A cysteine on a helix of the target, a trafficking protein particle complex subunit, marked one end of the site studied here. With the adjacent methionine it formed a nonpolar patch beside a mostly polar surface.

Target sequence: MAVCIAVIAKENYPLYIKSIPTENELKFHYTVHTSLDVVDEKISAMGKALVDQRELYLGLLYPTEDYKVYGYVTNSKVKFVMVVDSSNTALRDNEIRSMFRKLHNSYTDVMCNPFYNPGDQIQSRAFDNTVTSMMVQVC

Starting minibinder, 81 residues: GRKEMIKYLKRYLKAFKQHSKEMLSELQQVIDEAEDELKNNPDPDLSKEELKAKKEKYKVLKVLQPIIIKIIKIAIKILEN

The two are predicted to dock like this:
């Protein structure tokens, strides 16, 4: 189970953050915010080779005592951050990749909504339902 | 006034160009990944039907983008006269 999922604008402000349980929201905002330096570092280190190979998945950004933090970046430089409980051994690398792909696909549906302005907070109920479903399912 | 509307439309045009470029790029990327997944994974996250629908949406939006840009540019030229 993922305990936090965030969508971060190119300019490094949050477009969406969801955490479970919700009482830990401030803690996970801090965790996501601190991960952005690692995301930017990985993007810089990968350079033009990553862009040419279309490798979006950044993998494990860093572990903490209680959590593992994973990253993903799109061509438009929107970032996805996923925080997973360290005790969760059921989520392997392929499952994390699959979750990011589903999140990316759902994000494109948000972008195609004519009433959504880029850079705005994501307020789509369909997107929120997709994120919630991913977070509560172990798969 | 007239000058204010021209300024607004020029800012909107710039924002629209950037948004539509990013949207098409993101759609292309998801489509490319889904096609690659179908080749290598017997249980893909995006079905063949969903992929077809996304490709059709991409094609429509790609055609509409330059048309909308042209309409906004014409509106600006009309107001400048």
């Amino acid at each position: 189970m993922a305990v936090c999922i965030a969508v971060i604008a190119k300019e490094n402000y949050p477009l969406y953050i969801k955490s479970i349980p919700t009482e830990n929201e401030l803690k996970f905002h801090y965790t996501v915010h601190t991960s952005l330096d690692v995301v930017d570092e990985k993007i810089s280190a990968m350079g033009k080779a990553l862009v040419d190979q279309r490798e979006l998945y950044l993998g494990l950004l860093y572990p903490t005592e209680d959590y593992k933090v994973y990253g993903y970046v799109t061509n438009s430089k929107v970032k996805f951050v996923m925080v997973v409980d360290s005790s969760n051994t059921a989520l392997r690398d392929n499952e994390i990749r699959s979750m990011f792909r589903k999140l990316h696909n759902s994000y494109t549906d948000v972008m195609c909504n004519p009433f959504y302005n880029p850079g705005d907070q994501i307020q789509s109920r369909a997107f929120d339902n997709t994120v919630t479903s991913m977070m509560v399912q172990v798969c | 006034g007239r000058k204010e509307m021209i300024k607004y439309l020029k800012r909107y045009l710039k924002a629209f160009k950037q948004h539509s470029k990013e949207m098409l790029s993101e759609l292309q990327q998801v489509i490319d990944e889904a096609e690659d997944e179908l080749k290598n994974n017997p249980d893909p996250d995006l079905s063949k039907e969903e992929l077809k629908a996304k490709k059709e949406k991409y094609k429509v939006l790609k055609v509409l983008q330059p048309i909308i840009i042209k309409i906004i540019k014409i509106a600006i030229k009309i107001l400048e006269n």

All structures and outcomes below came from computation, and are plausible predictions that no measurement has verified.

In the starting design, binder helix 1 lay across the site. Its Met23 and Leu27 covered target Cys112, while its Glu26 and Gln29 hydrogen-bonded to the target segment from Thr74 to Ser76. Binder helix 2 brought Lys54 and Lys57 to target Asp109. Each step began from the best design so far, and all substitutions refer to the binder.

Step 1 made Glu22Leu, and the binder ended up with weaker predicted binding. The glutamate had rested against target Ser76, whereas the variant could not be placed reliably on the target. Leucine may have suited these polar surroundings poorly.

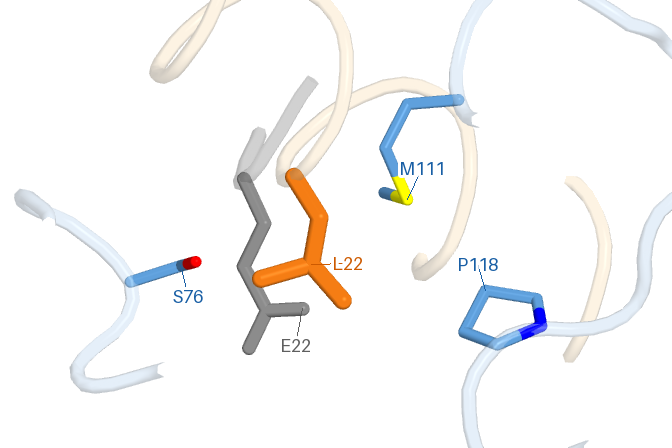
Glu22Leu near target Ser76, Met111 and Pro118, with the old side chain gray, the new one orange and target residues blue. Dashes in these pictures mark polar contacts in a single prediction; the text counts only contacts that most of the models share.

In step 2, Glu26Gln was expected to weaken the complex. The glutamate had hydrogen-bonded to target Thr74, Ser76 and His104. Its neutral counterpart of similar size gave no dependable binding geometry, suggesting that the carboxylate mattered.

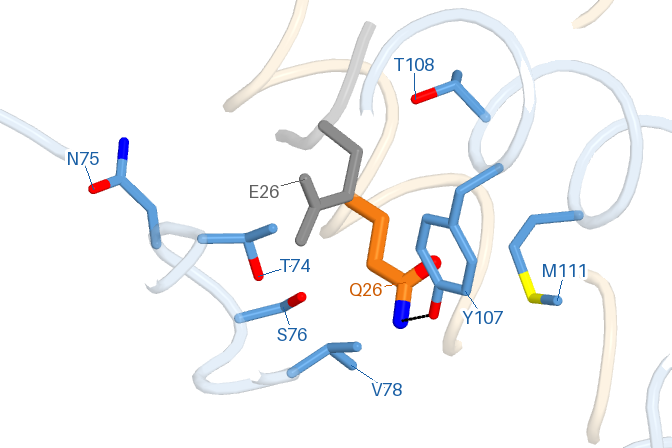
Glu26Gln with target Thr74, Asn75, Ser76 and Met111.

The binder bearing Glu26Met, in step 3, underperformed the starting design in the predictions. Its position on the target was again uncertain. Methionine offered similar reach, but presumably could not replace the hydrogen bonds to the target's hydroxyl groups.

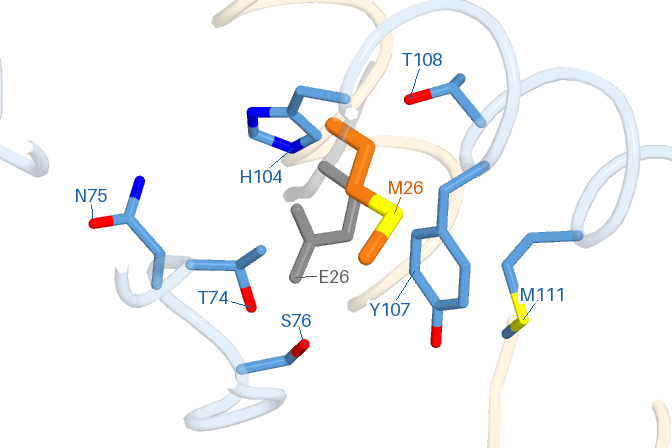
Glu26Met with target Thr74, Ser76, His104 and Met111.

In step 4, Glu26Asp was judged a gain for predicted binding and was carried forward. Aspartate kept the hydrogen bonds to target Thr74 and Ser76 and added one to the backbone of Asn75, while giving up contact with His104 and Met111. The shorter side chain appeared to seat the same charge more favorably against the target loop.

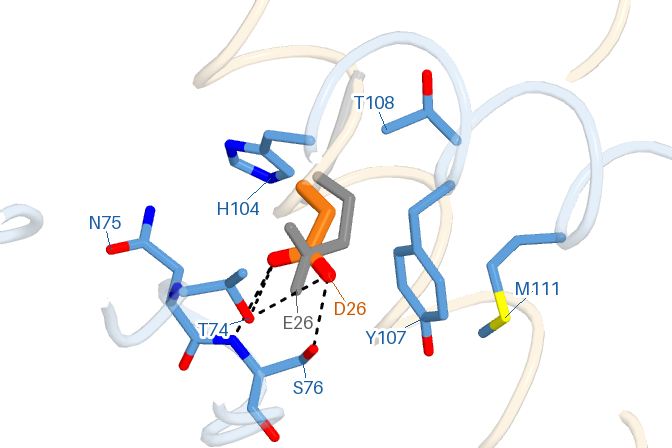
Glu26Asp with target Thr74, Asn75, Ser76 and His104.

Step 5, Glu37Asp + Asp45Asn + Lys54Asn, registered as a predicted regression from the best design so far. Binder residue 37 kept its salt bridge to target Arg101, but loop residue 45 lost its own. Binder Asn54 still bonded to target Asn105, without the lysine's links to Thr108 and Asp109. Lost charge pairing was a plausible cause, although no substitution could be singled out.

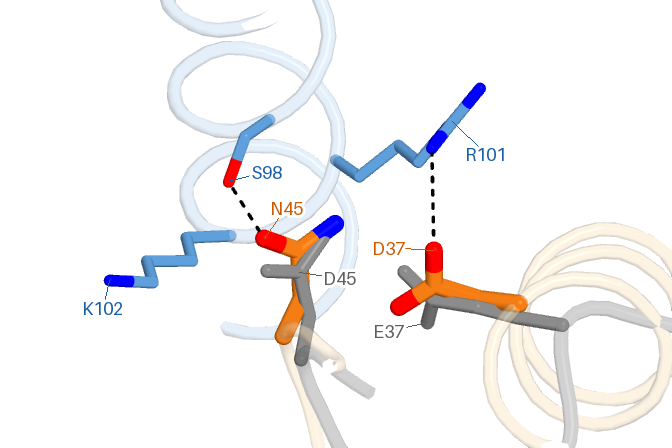
Asp45Asn and Glu37Asp with target Ser98, Arg101 and Lys102.

In step 6, Glu33Leu rendered the modelled binder far more potent at binding the target, and it was retained. On helix 1, the glutamate had lain against target Leu56, whereas leucine lay against Glu55. Removing a negative charge near that acidic residue, and supplying nonpolar surface, may have explained the gain. Elsewhere, binder Ser25 and Asp26 gained hydrogen bonds to target Asn75 and His104, respectively, while binder Glu37 lost its salt bridge.

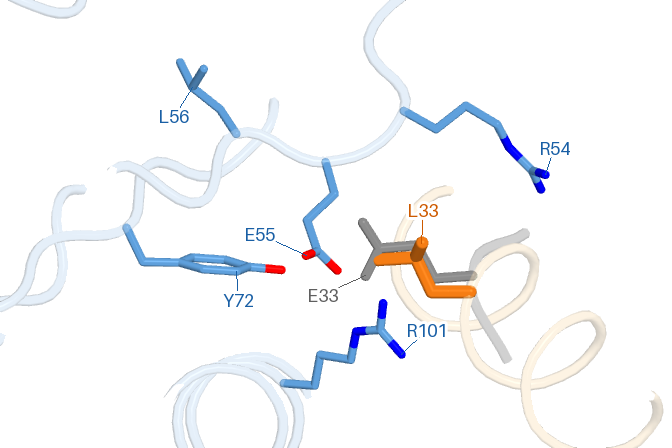
Glu33Leu with target Arg54, Glu55 and Leu56.

As for Leu27Val, in step 7, the binder ended up binding worse in the model. Leucine had spanned target Thr108 and Cys112, but the shorter valine reached only Thr108. The backbone hydrogen bond from binder Ser25 to target Asn75 also disappeared, and either loss could have contributed.

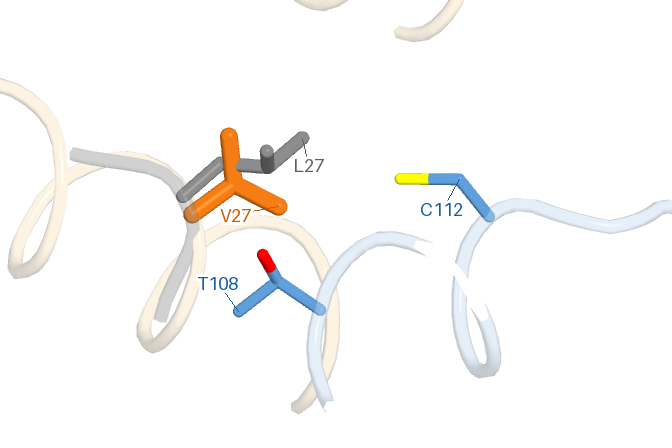
Leu27Val with target Thr108 and Cys112.

In step 8, Phe16Tyr was expected to weaken the complex. Neither ring made lasting contact with the target from this helix 1 position, so direct contacts did not explain the result. Binder Asp26 lost target His104 and binder Ser25 lost its backbone bond to target Asn75, hinting at an indirect effect.

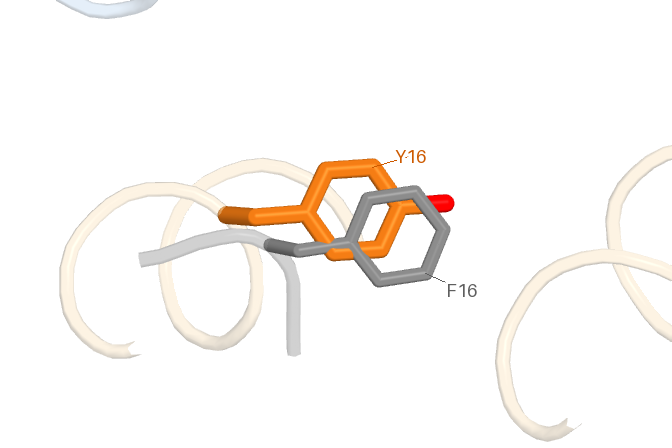
Phe16Tyr, with no target residue near enough to be drawn.

The binder bearing Lys54Met, in step 9, was predicted to underperform the best design so far. Lysine had hydrogen-bonded to target Asn105 and Thr108 and paired with Asp109, whereas methionine only grazed Arg101 and Asn105. Consistent with step 5, the position seemed to need the charged amino group as well as length.

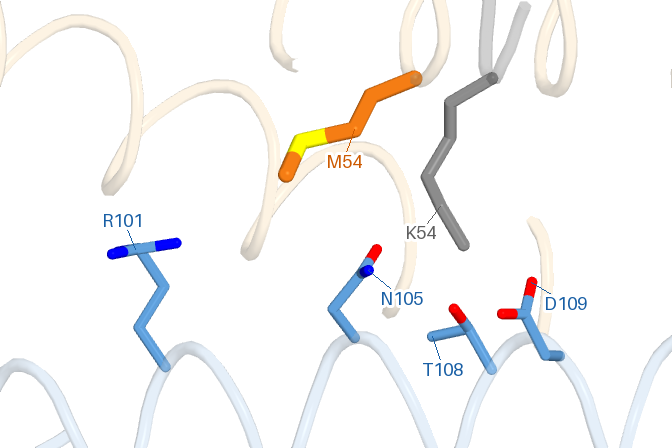
Lys54Met with target Arg101, Asn105, Thr108 and Asp109.

In step 10, His19Asp + Ser25Arg + Leu27His was judged a large loss for predicted binding. Binder His19 had bonded to the backbone of target Met111 and leaned on Pro118. Binder Ser25 had bonded to target Asn75, and binder Leu27 had covered target Thr108 and Cys112. With all three changed, no reliable arrangement of the complex emerged, and the damage could not be apportioned.

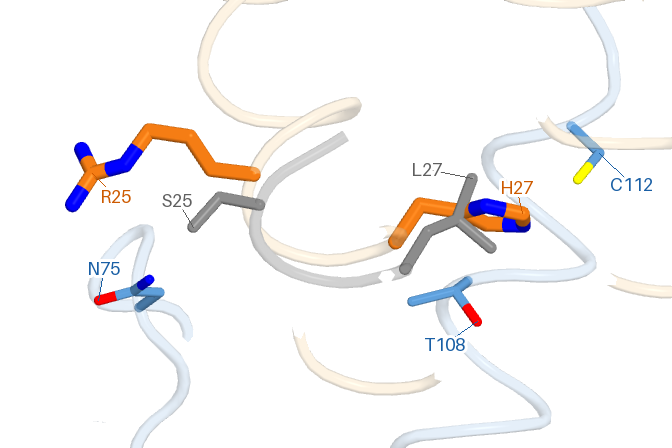
Leu27His and Ser25Arg with target Asn75, Thr108 and Cys112.

Step 11, Glu22Asp + Asp45Phe + Leu61Gln, registered as a large computed regression. Binder residues 22 and 61 kept their partners, while Phe45 exchanged a hydrogen bond to target Ser98 for packing against Glu95 and Ser98. The binder shifted, and its Asp26 lost contact with target His104. A bulky ring on this polar surface was one possible cause.

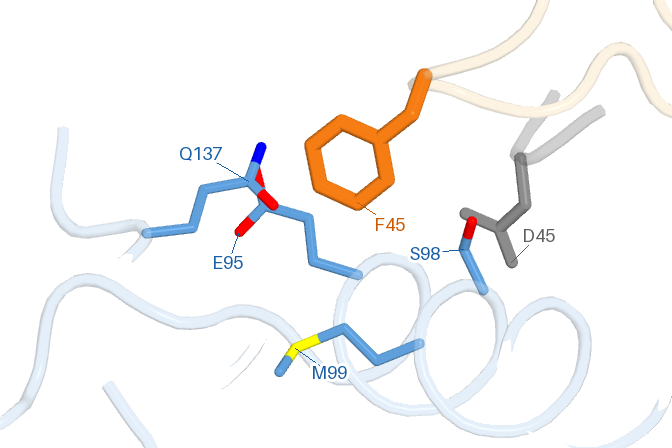
Asp45Phe near target Glu95, Ser98 and Met99, with the old binder laid onto the new pose.

In step 12, Leu61Gln alone left the modelled binder about equally potent at binding, and it was not adopted. On helix 2, glutamine preserved the leucine's contact with target Cys112 and added a hydrogen bond to its backbone, with no evident net benefit. This substitution by itself was therefore unlikely to account for step 11.

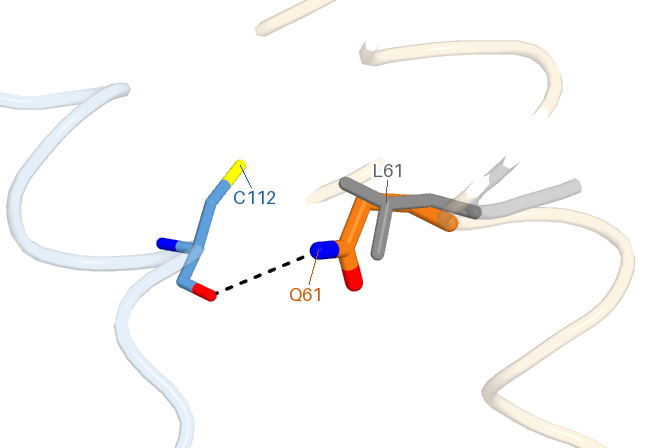
Leu61Gln with target Cys112.

With Glu22Asp + Lys57Leu + Leu61Gln, in step 13, the binder ended up with better predicted binding, and all three were carried forward. Binder Asp22 stayed against target Ser76, and binder Leu57 and Gln61 both met target Cys112, the glutamine again bonding to its backbone. Binder Tyr12, His19 and Leu33 gained packing on target Pro118, Tyr116 and Arg54, respectively. Better packing may have outweighed the loss of salt bridges to target Lys10 and Asp109, and of contacts from binder Asp26 to target His104 and Met111. Neither Glu22Asp nor Lys57Leu was tested alone, so the credit belonged to the combination. The result also pointed to Asp45Phe as the likely liability in step 11.

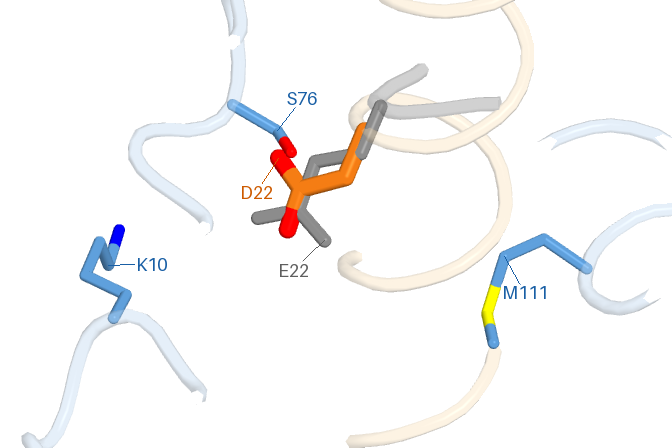
Glu22Asp with target Lys10, Ser76 and Met111.

In step 14, Leu27Val was tried on this new background and was expected to leave the complex essentially unchanged, so leucine stayed. Here the leucine only brushed target Thr108 and Cys112, and valine settled against Thr108. There was apparently less packing to lose than in step 7, which suggested that the cost of a substitution depended on its surroundings.

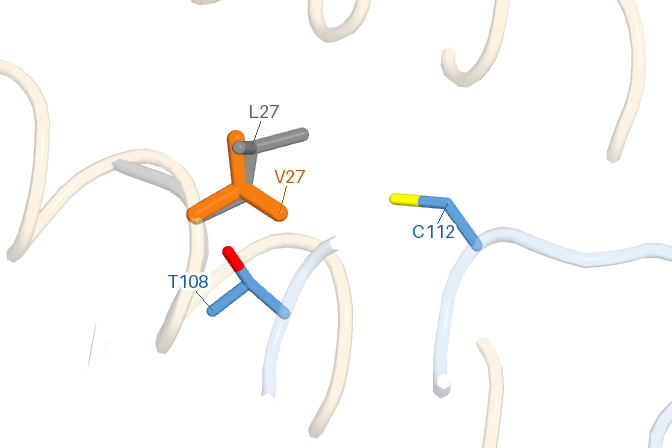
Leu27Val beside target Thr108 and Cys112.

The binder bearing Asp26Asn + Glu37Trp + Leu46Gln, in step 15, fell short of the best design so far in predicted binding. Binder Asn26 bonded to target Ser76 and His104 but lost the bonds to Thr74 and the loop backbone. Binder Trp37 lay against target Arg101, while binder Gln46 gave up the leucine's contact with target Asn105. Neutralizing residue 26 echoed step 2, although its share was not isolated.

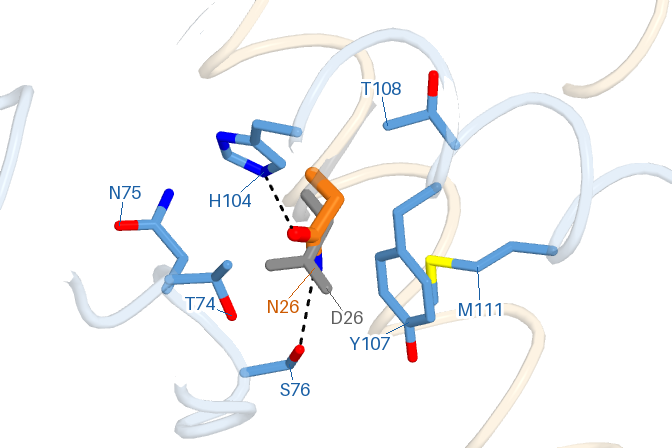
Asp26Asn with target Thr74, Asn75, Ser76 and His104.

In step 16, Met23Glu + Gln29Arg + Leu46Asp was judged a severe loss for predicted binding. Binder Glu23 put a charge against the nonpolar target Met111 and Cys112. Binder Arg29 kept a bond to the backbone of target Arg54 but lost the glutamine's hydrogen bonds to Asn75, and binder Asp46 did not hold target Asn105. Both charge burial and lost contacts could have contributed.

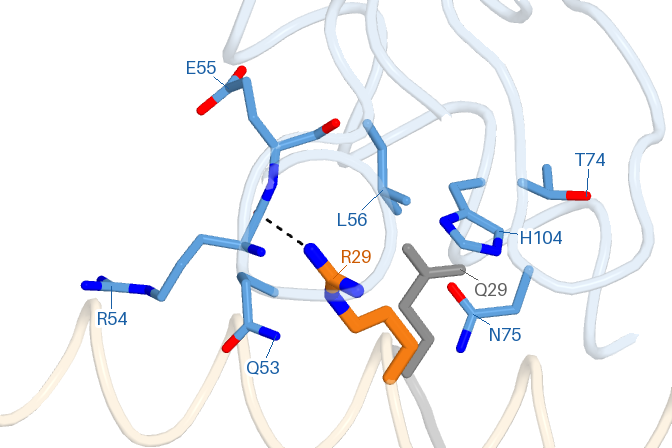
Gln29Arg with target Arg54, Leu56, Asn75 and His104.

The best design overall came from step 13. It carried Glu22Asp + Glu26Asp + Glu33Leu + Lys57Leu + Leu61Gln, had a confidently modelled interface, and was predicted to bind far better than the start.

Its sequence: GRKEMIKYLKRYLKAFKQHSKDMLSDLQQVIDLAEDELKNNPDPDLSKEELKAKKELYKVQKVLQPIIIKIIKIAIKILEN

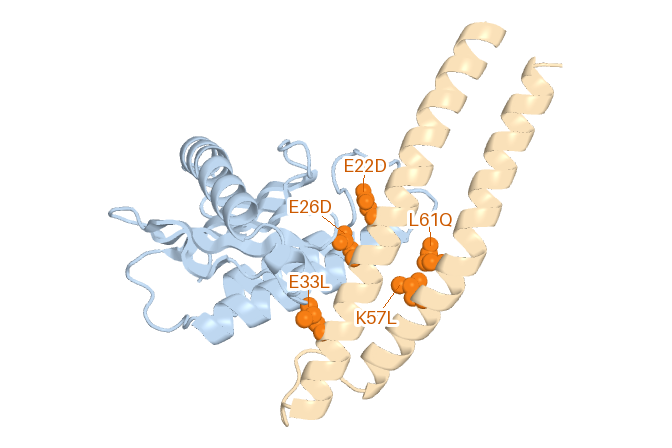
The whole final complex, with the target pale blue, the binder pale orange and side chains that differ from the start as orange spheres.

Overall, the predictions favored a binder helix with a polar center and packing on either side. At the center they favored aspartate at position 26 for target Thr74, Asn75 and Ser76, accompanied by binder Ser25 and Gln29 bonding to target Asn75. On one side they preferred leucine to glutamate at position 33, beside target Arg54 and Glu55. On the other, the best design surrounded target Met111 and Cys112 with binder His19, Met23, Leu57 and Gln61. Leucine served about as well at position 61 when compared alone, and was the safer choice at position 27. Binder Lys54 was favored for target Asn105, Thr108 and Asp109, as were acidic residues at binder positions 22 and 45.

The predictions disfavored neutral replacements at binder positions 26 and 54, leucine at 22 and tyrosine at 16. On the less direct evidence of combined substitutions, they also argued against an aromatic ring at 45, polar residues at 46, histidine at 27, and new charges at 19, 23, 25 or 29.